The starting design was a helical minibinder of 74 residues, directed at a carrier domain-containing protein from Bacillaceae. It lay with its second and third helices against the target, while its first helix and N-terminal loop stayed largely clear.

Target sequence: MVNEIITQKVLSLLDEYFGEDIDALLMELEEYDDIEIDSIYFVEMIPILEEEYSITIKPQMIHDIAKRSFNAFCLLIQDLIT

Starting design: SRAREWTPIERRARSPDLEEIERLLGIFYAVLAAAKARGYPFKEGAKIAHRVVFPIYEEMVAEKRPKLEAEEGQ

Predicted complex (target, then binder):
């Protein structure tokens, strides 16, 4: 179960740093339960999120847990922010 | 800055393996450090790093099978 605040944060990073159209991503999340995101974006978010939060995101967490799932990535971040 | 349009649901590039992820992340950090040394704020440095890393990633996941099939063939 993903916290909406975390979901909005990750979407804002996709827009702010990578120029993705978050309105389109929001529409897909409303229509589908999850969306597939290229994992390179999760990898590049590691330094960004570590800068903003007091967390450590290991590359293996991207490979083993998040993979290409937007929701799995958001859940991973949510669990690391404790 | 992004210039490519992209549909998340239709992305079909293979996922990078762990060694590739670590290499891409290392390059990202190196560019961040270089940008910081030049006085860029973190956000600007991260955008620069993305512009450096993303093409490397695209080449990495696009490259794949060796030219075995061409070598044999005919």
């Amino acid at each position: 179960m993903v916290n909406e605040i975390i979901t909005q944060k990750v979407l804002s990073l996709l827009d702010e740093y990578f120029g993705e159209d978050i309105d389109a991503l929001l529409m897909e999340l409303e229509e589908y339960d999850d969306i597939e995101i290229d994992s390179i974006y999760f990898v590049e978010m590691i330094p960004i999120l570590e800068e903003e939060y007091s967390i450590t995101i290991k590359p293996q967490m991207i490979h083993d847990i998040a993979k290409r799932s937007f929701n799995a990535f958001c859940l991973l971040i949510q669990d690391l922010i404790t | 800055s992004r210039a490519r349009e992209w549909t998340p649901i239709e992305r079909r590039a293979r996922s990078p393996d762990l060694e590739e992820i670590e290499r891409l992340l290392g390059i990202f950090y190196a560019v961040l450090a270089a940008a910081k040394a030049r006085g860029y704020p973190f956000k600007e440095g991260a955008k620069i790093a993305h512009r450096v890393v993303f093409p490397i990633y695209e080449e990495m996941v696009a490259e794949k099978r060796p030219k075995l099939e061409a070598e044999e063939g005919q």

All structures and changes in binding described here were computed, and none was verified by experiment.

The binder's second helix supplied a hydrophobic ridge. Leu18, Ile21 and Glu22 gathered around target Pro59, with the first two also reaching His63. Binder Leu24 met target Ile40, and Leu25 sat among target Val43, Ile46, Pro47 and Pro59. Binder Phe28, Tyr29 and Leu32 surrounded target Pro47, and Tyr29 also formed a hydrogen bond to target Glu50.

The third helix mixed nonpolar and polar contacts. Binder Phe42, Ala46 and Phe54 covered a surface that included target Tyr17, Ile40, Tyr41 and Ile48. Binder Lys43 formed a salt bridge with target Glu16, while His50 and Tyr57 made hydrogen bonds to target Glu44 and Asp38, respectively. Each mutation was made in the working design, the best ranked at the time, and judged against it.

The mutation I21L, in the second helix, left predicted binding unchanged. Isoleucine had touched target Val43, Pro59 and His63, and leucine kept Val43 and His63 but no longer reached Pro59. The site seemed to accept either branching pattern in a hydrophobic side chain of this size. With no gain, the mutation was set aside.

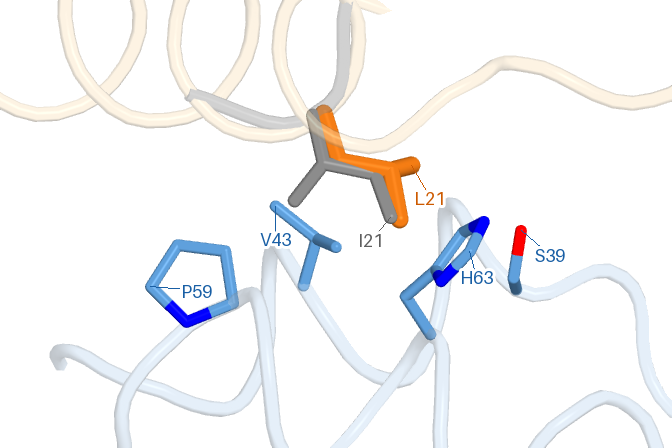
I21L is shown with target Ser39, Val43, Pro59 and His63, with the old side chain in gray, the new one in orange and target residues in blue. In every panel, a dashed line is a polar contact in that particular model; the text goes by what most predictions agree on, which may be fewer bonds.

A design carrying I9G ranked level with the working design. Neither residue at this first-helix position made a lasting contact with the target. Glycine generally weakens a helix, but no penalty was apparent here, and Ile9 stayed.

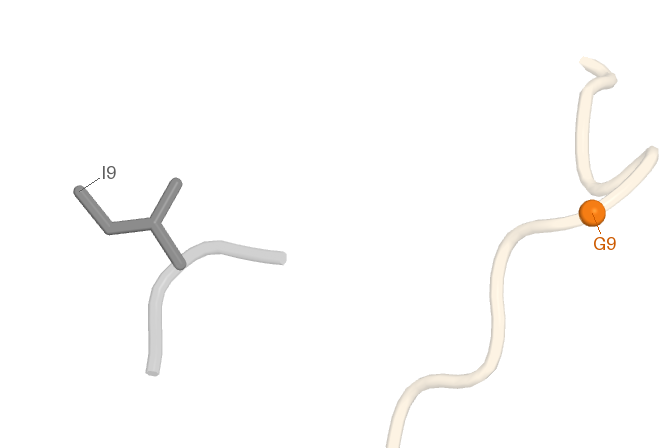
I9G is shown with the old binder laid onto the new pose and no target residue near enough to draw.

With K43R, in the third helix, predicted affinity held steady. Arginine preserved the salt bridge to target Glu16 and still rested against Tyr17, although it lost the lysine's packing against Glu16. Either long, positive side chain apparently served this pairing of an acid and an aromatic ring, and lysine was retained.

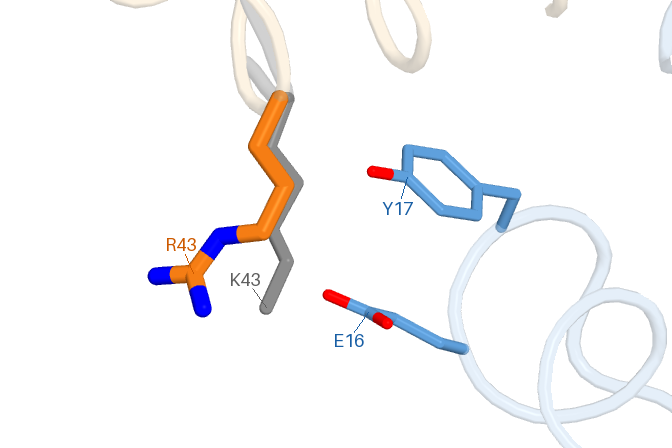
K43R is shown with target Glu16 and Tyr17.

W6F made no appreciable difference to the ranking and was not kept. Position 6 lay in the binder's N-terminal loop, where neither tryptophan nor the smaller phenylalanine settled against the target.

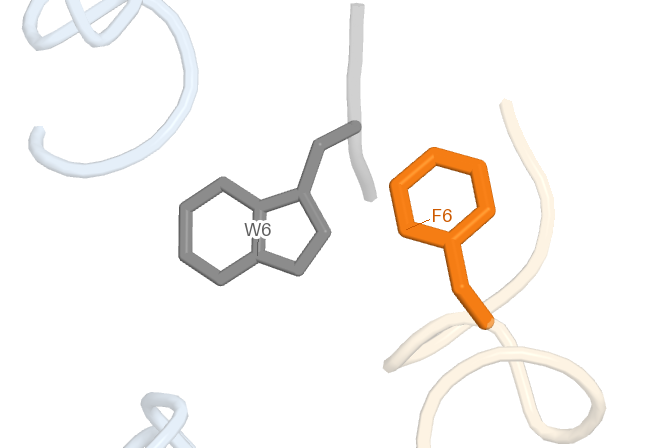
W6F is shown with the old binder superposed on the new pose and no target residue within drawing range.

The R11K design scored about the same as the working design. The exchange conserved a positive charge in the first helix, and neither side chain had a steady partner on the target. Elsewhere, binder Leu24 lost touch with target Ile40, at no evident cost. Arg11 remained.

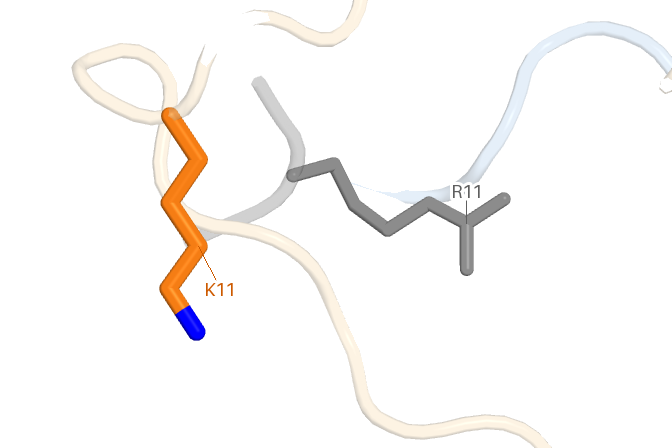
R11K is shown with the old binder overlaid on the new pose and no target residue close enough to appear.

Predicted affinity fell with D17E, in the loop leading into the second helix. Aspartate and glutamate both only grazed target His63, yet the binder shifted on the target. Binder Ser15 gained a hydrogen bond to His63, and Ile21 parted from target Pro59. The contacts gave no clear cause, since I21L had lost the same Pro59 contact harmlessly. Aspartate often caps the start of a helix better than glutamate does, so a change in local geometry was one possibility. The mutation was discarded.

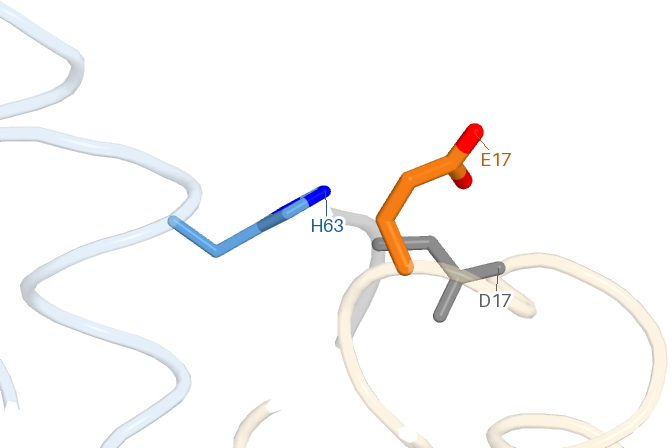
D17E is shown with target His63.

R12K, in the first helix, had essentially no effect on predicted binding. Arginine had made no persistent contact, whereas lysine came near target Arg68. The approach of like charges offered no attraction but brought no visible penalty, and Arg12 was left in place.

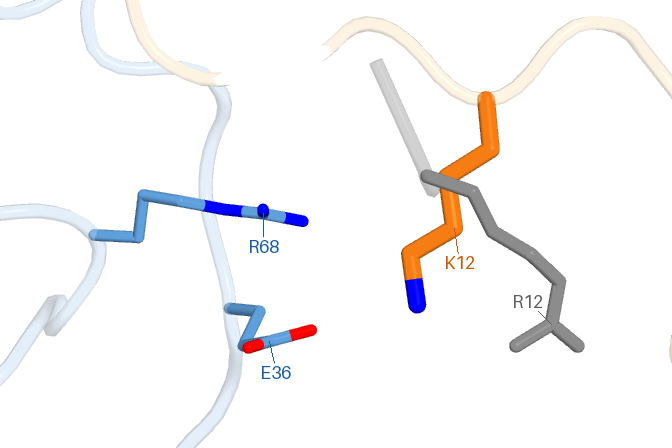
R12K is shown with target Glu36 and Arg68.

The W6R design ranked neither higher nor lower than the working design. A positive charge might have suited this acidic target, but the arginine, like the tryptophan it replaced in the loop, found no stable partner. It was not adopted.

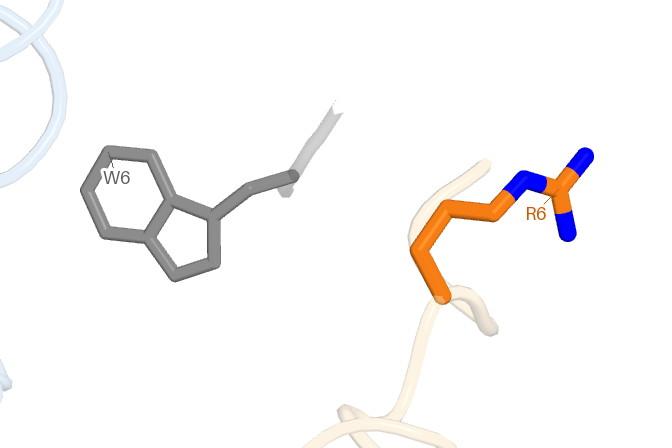
W6R is shown with the old binder laid over the new pose and no target residue near enough to include.

After I9V, predicted affinity was much as before. Valine shortened the side chain by one carbon and likewise stayed off the target. Together with the glycine result, this suggested that side-chain size mattered little at position 9, and isoleucine was again kept.

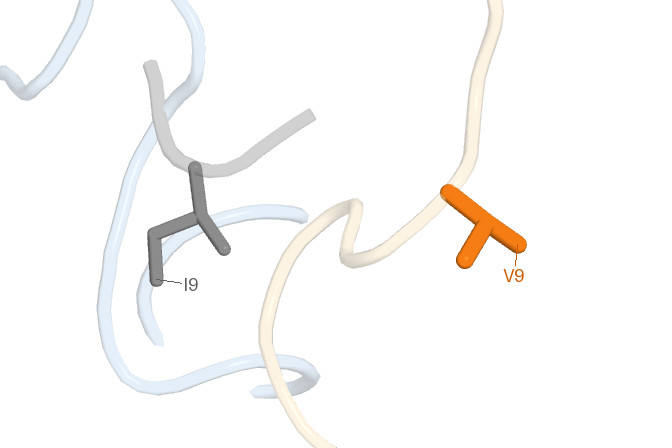
I9V is shown with the old binder superposed on the new pose and no target residue close enough to draw.

W6K left the ranking where it was. Lysine made no steady contact either, so aromatic and basic residues had proved interchangeable at this loop position in the starting design. The working design was still the original sequence.

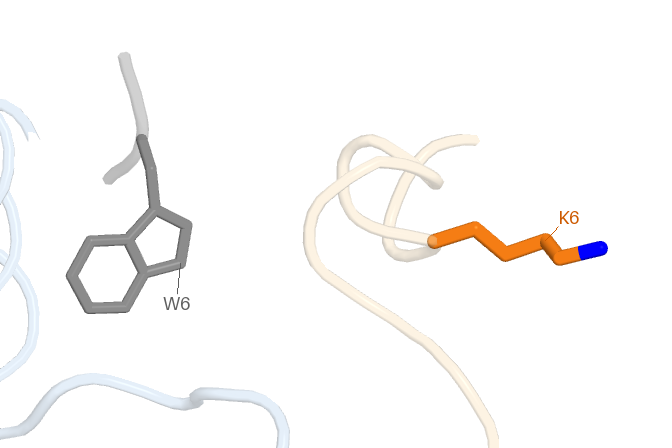
W6K is shown with the old binder overlaid on the new pose and no target residue within drawing range.

The mutation L25Y, in the middle of the second helix, raised predicted affinity sharply. Leucine had contacted target Val43, Ile46, Pro47 and Pro59, and tyrosine kept all but Val43. Aromatic rings pack well against proline, which may have made tyrosine a better match for this patch. Nearby, binder Leu18 and Glu22 lost contact with Pro59, and Tyr29 with Pro47.

A more striking change occurred at the binder's N-terminal loop, which now engaged the target. Arg2 formed a salt bridge with target Glu28, Arg4 lay against the same glutamate, and Ala3 met target Glu36. Some of the gain may have come from this added surface, although the contacts did not reveal how the tyrosine brought it about. The L25Y design became the working design.

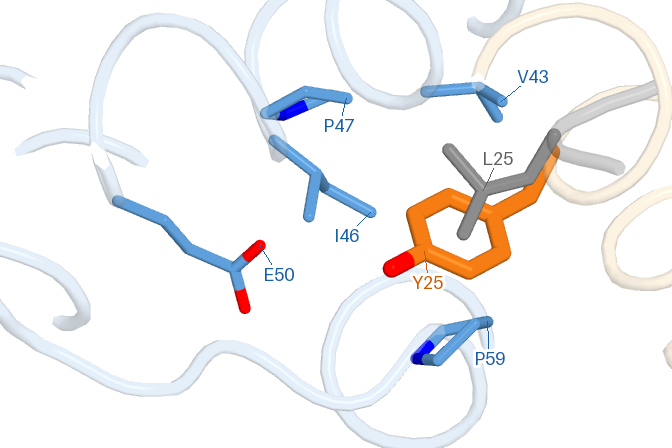
L25Y is shown with target Val43, Ile46, Pro47, Glu50 and Pro59.

K64M, in the third helix, was predicted to destabilize the complex severely. Neither lysine nor methionine made steady contact with the target, so the effect appeared indirect. The newly acquired contacts of binder Arg2, Ala3 and Arg4 disappeared, while Tyr25 picked up target Val43 and Phe42 picked up target Pro47. Removing a positive charge may have disfavored an acidic partner or altered the binder's own packing, but the link to the loop remained unexplained. Lys64 was retained.

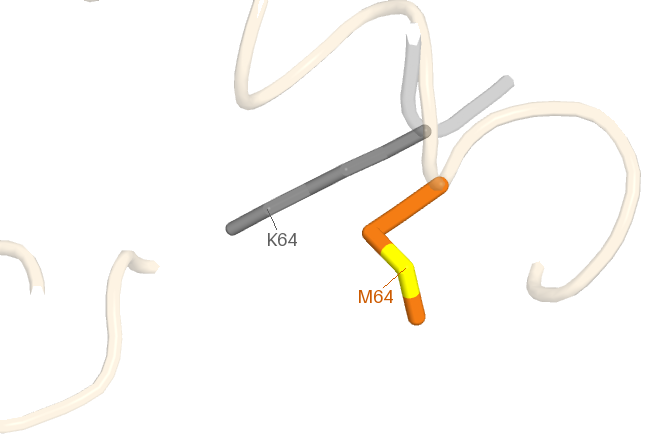
K64M is shown with no target residue near enough to draw.

The R4H design scored far below the working design. From the N-terminal loop, Arg4 had lain against target Glu28, Tyr32 and Glu36, formed salt bridges with both glutamates and donated a hydrogen bond to the backbone of target Asp34. Histidine, shorter and mostly uncharged, maintained none of this. Binder Arg2, Ala3 and Trp6 also lost their hold on target Glu28, Glu36 and Asp38, respectively, and a contact between Tyr25 and target Val43 did not compensate. Arg4 thus appeared to anchor the loop on this acidic patch, and it stayed.

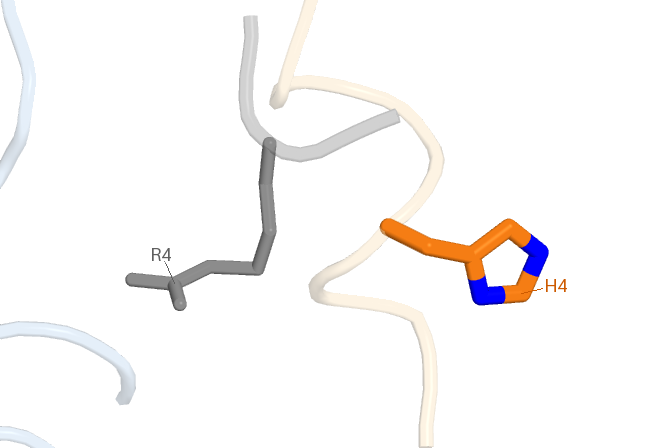
R4H is shown with the old binder laid onto the new pose and no target residue close enough to appear.

Predicted binding was improved by Y29R, in the second helix. Since the introduction of Tyr25, Tyr29 had lacked a steady partner. Arginine restored contact with target Pro47 and formed a salt bridge with Glu50, a fitting use of its aliphatic stem and charged tip where a nonpolar patch bordered an acid. Binder Glu22 also regained target Pro59, and Tyr25 reached target Val43. The mutation joined L25Y in the working design.

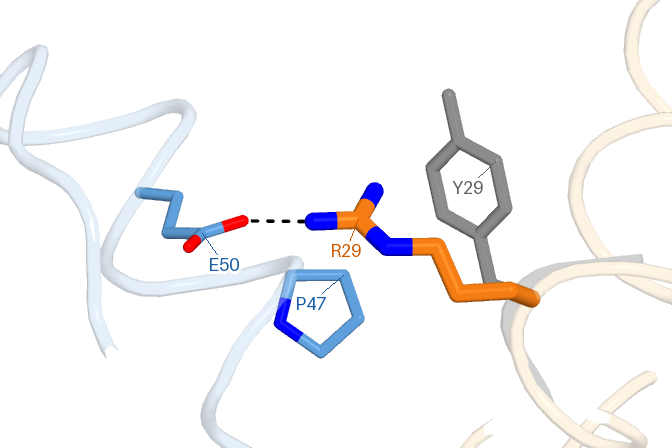
Y29R is shown with target Pro47 and Glu50.

With F28L, also in the second helix, predicted affinity dropped steeply. Phenylalanine had rested on target Glu44 and Pro47, and leucine touched both as well as Val43. The binder shifted, however, so that Ala3 lost target Glu36 and Arg4 lost target Tyr32 and Glu36. The broad, flat ring probably set the helix in a position compatible with the loop's contacts, something leucine could not do despite touching more residues. Phe28 was kept.

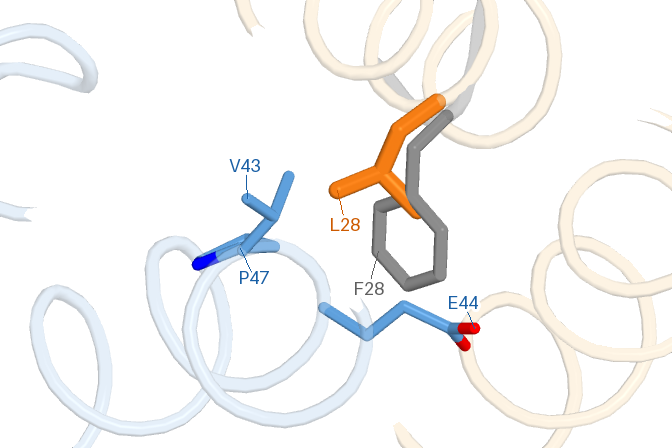
F28L is shown with target Val43, Glu44 and Pro47.

The F54Q design ranked on a par with the working design. Phenylalanine in the third helix had covered target Ile40 and Tyr41, whereas glutamine made a hydrogen bond to target Glu44. Binder Glu58 also ceased to crowd the like-charged target Asp38. These polar benefits may have offset the lost hydrophobic packing, and the mutation was not carried forward.

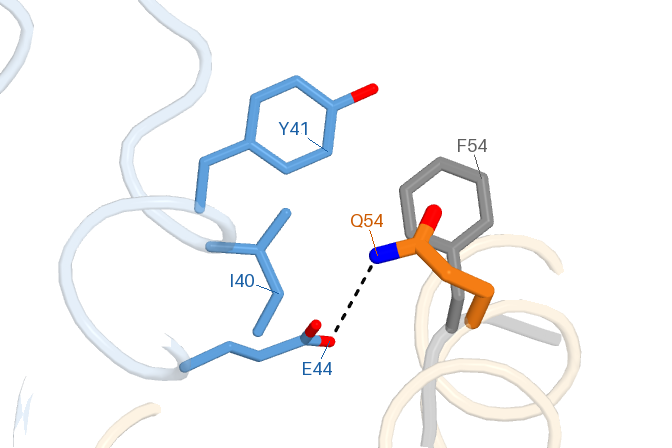
F54Q is shown with target Ile40, Tyr41 and Glu44.

A46F, in the third helix, left predicted binding about the same. Alanine had touched target Tyr17 and Ile48, and the much larger ring extended to Phe18 and Glu44 as well. Meanwhile, binder Arg29 lost its packing with target Pro47, Phe42 with Glu51, and Lys47 with Tyr17. The added bulk seemed to redistribute contact without net benefit, so alanine remained.

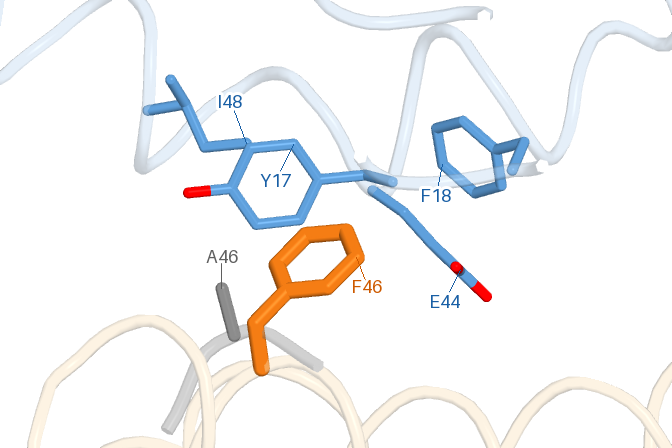
A46F is shown with target Tyr17, Phe18, Glu44 and Ile48.

The best design overall carried L25Y and Y29R. It ranked far above the starting design, and its interface was predicted with confidence.

Final design: SRAREWTPIERRARSPDLEEIERLYGIFRAVLAAAKARGYPFKEGAKIAHRVVFPIYEEMVAEKRPKLEAEEGQ

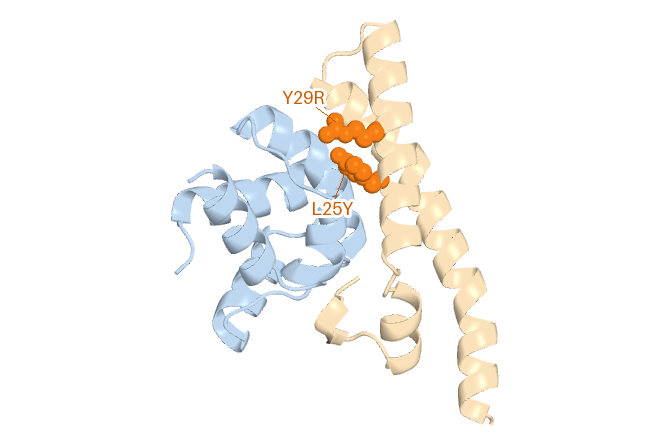
The whole final complex is shown with the target in pale blue, the binder in pale orange and the side chains that differ from the start as orange spheres.

The predictions favored a binder that covered the target's nonpolar patch around Val43, Ile46, Pro47 and Pro59 while pairing positive charges with the surrounding acids. On the second helix, this meant tyrosine at 25, phenylalanine at 28 and arginine at 29 to reach target Glu50, with either isoleucine or leucine at 21. On the third, either lysine or arginine at 43 served target Glu16, and His50 and Tyr57 supplied hydrogen bonds to target Glu44 and Asp38. Positions 46 and 54 tolerated quite different side chains.

The models also favored an N-terminal loop held on target Glu28, Tyr32 and Glu36 by binder Arg4, supported by Arg2 and Ala3. Changes at binder positions 6, 9, 11 and 12 were neutral, but all were tested before that loop engaged, and Trp6 and Arg11 both contacted the target in the final design. The mutations to avoid were R4H, F28L, K64M and, less severely, D17E. Every large fall in predicted affinity coincided with lost loop contacts, even when the mutated residue itself never touched the target.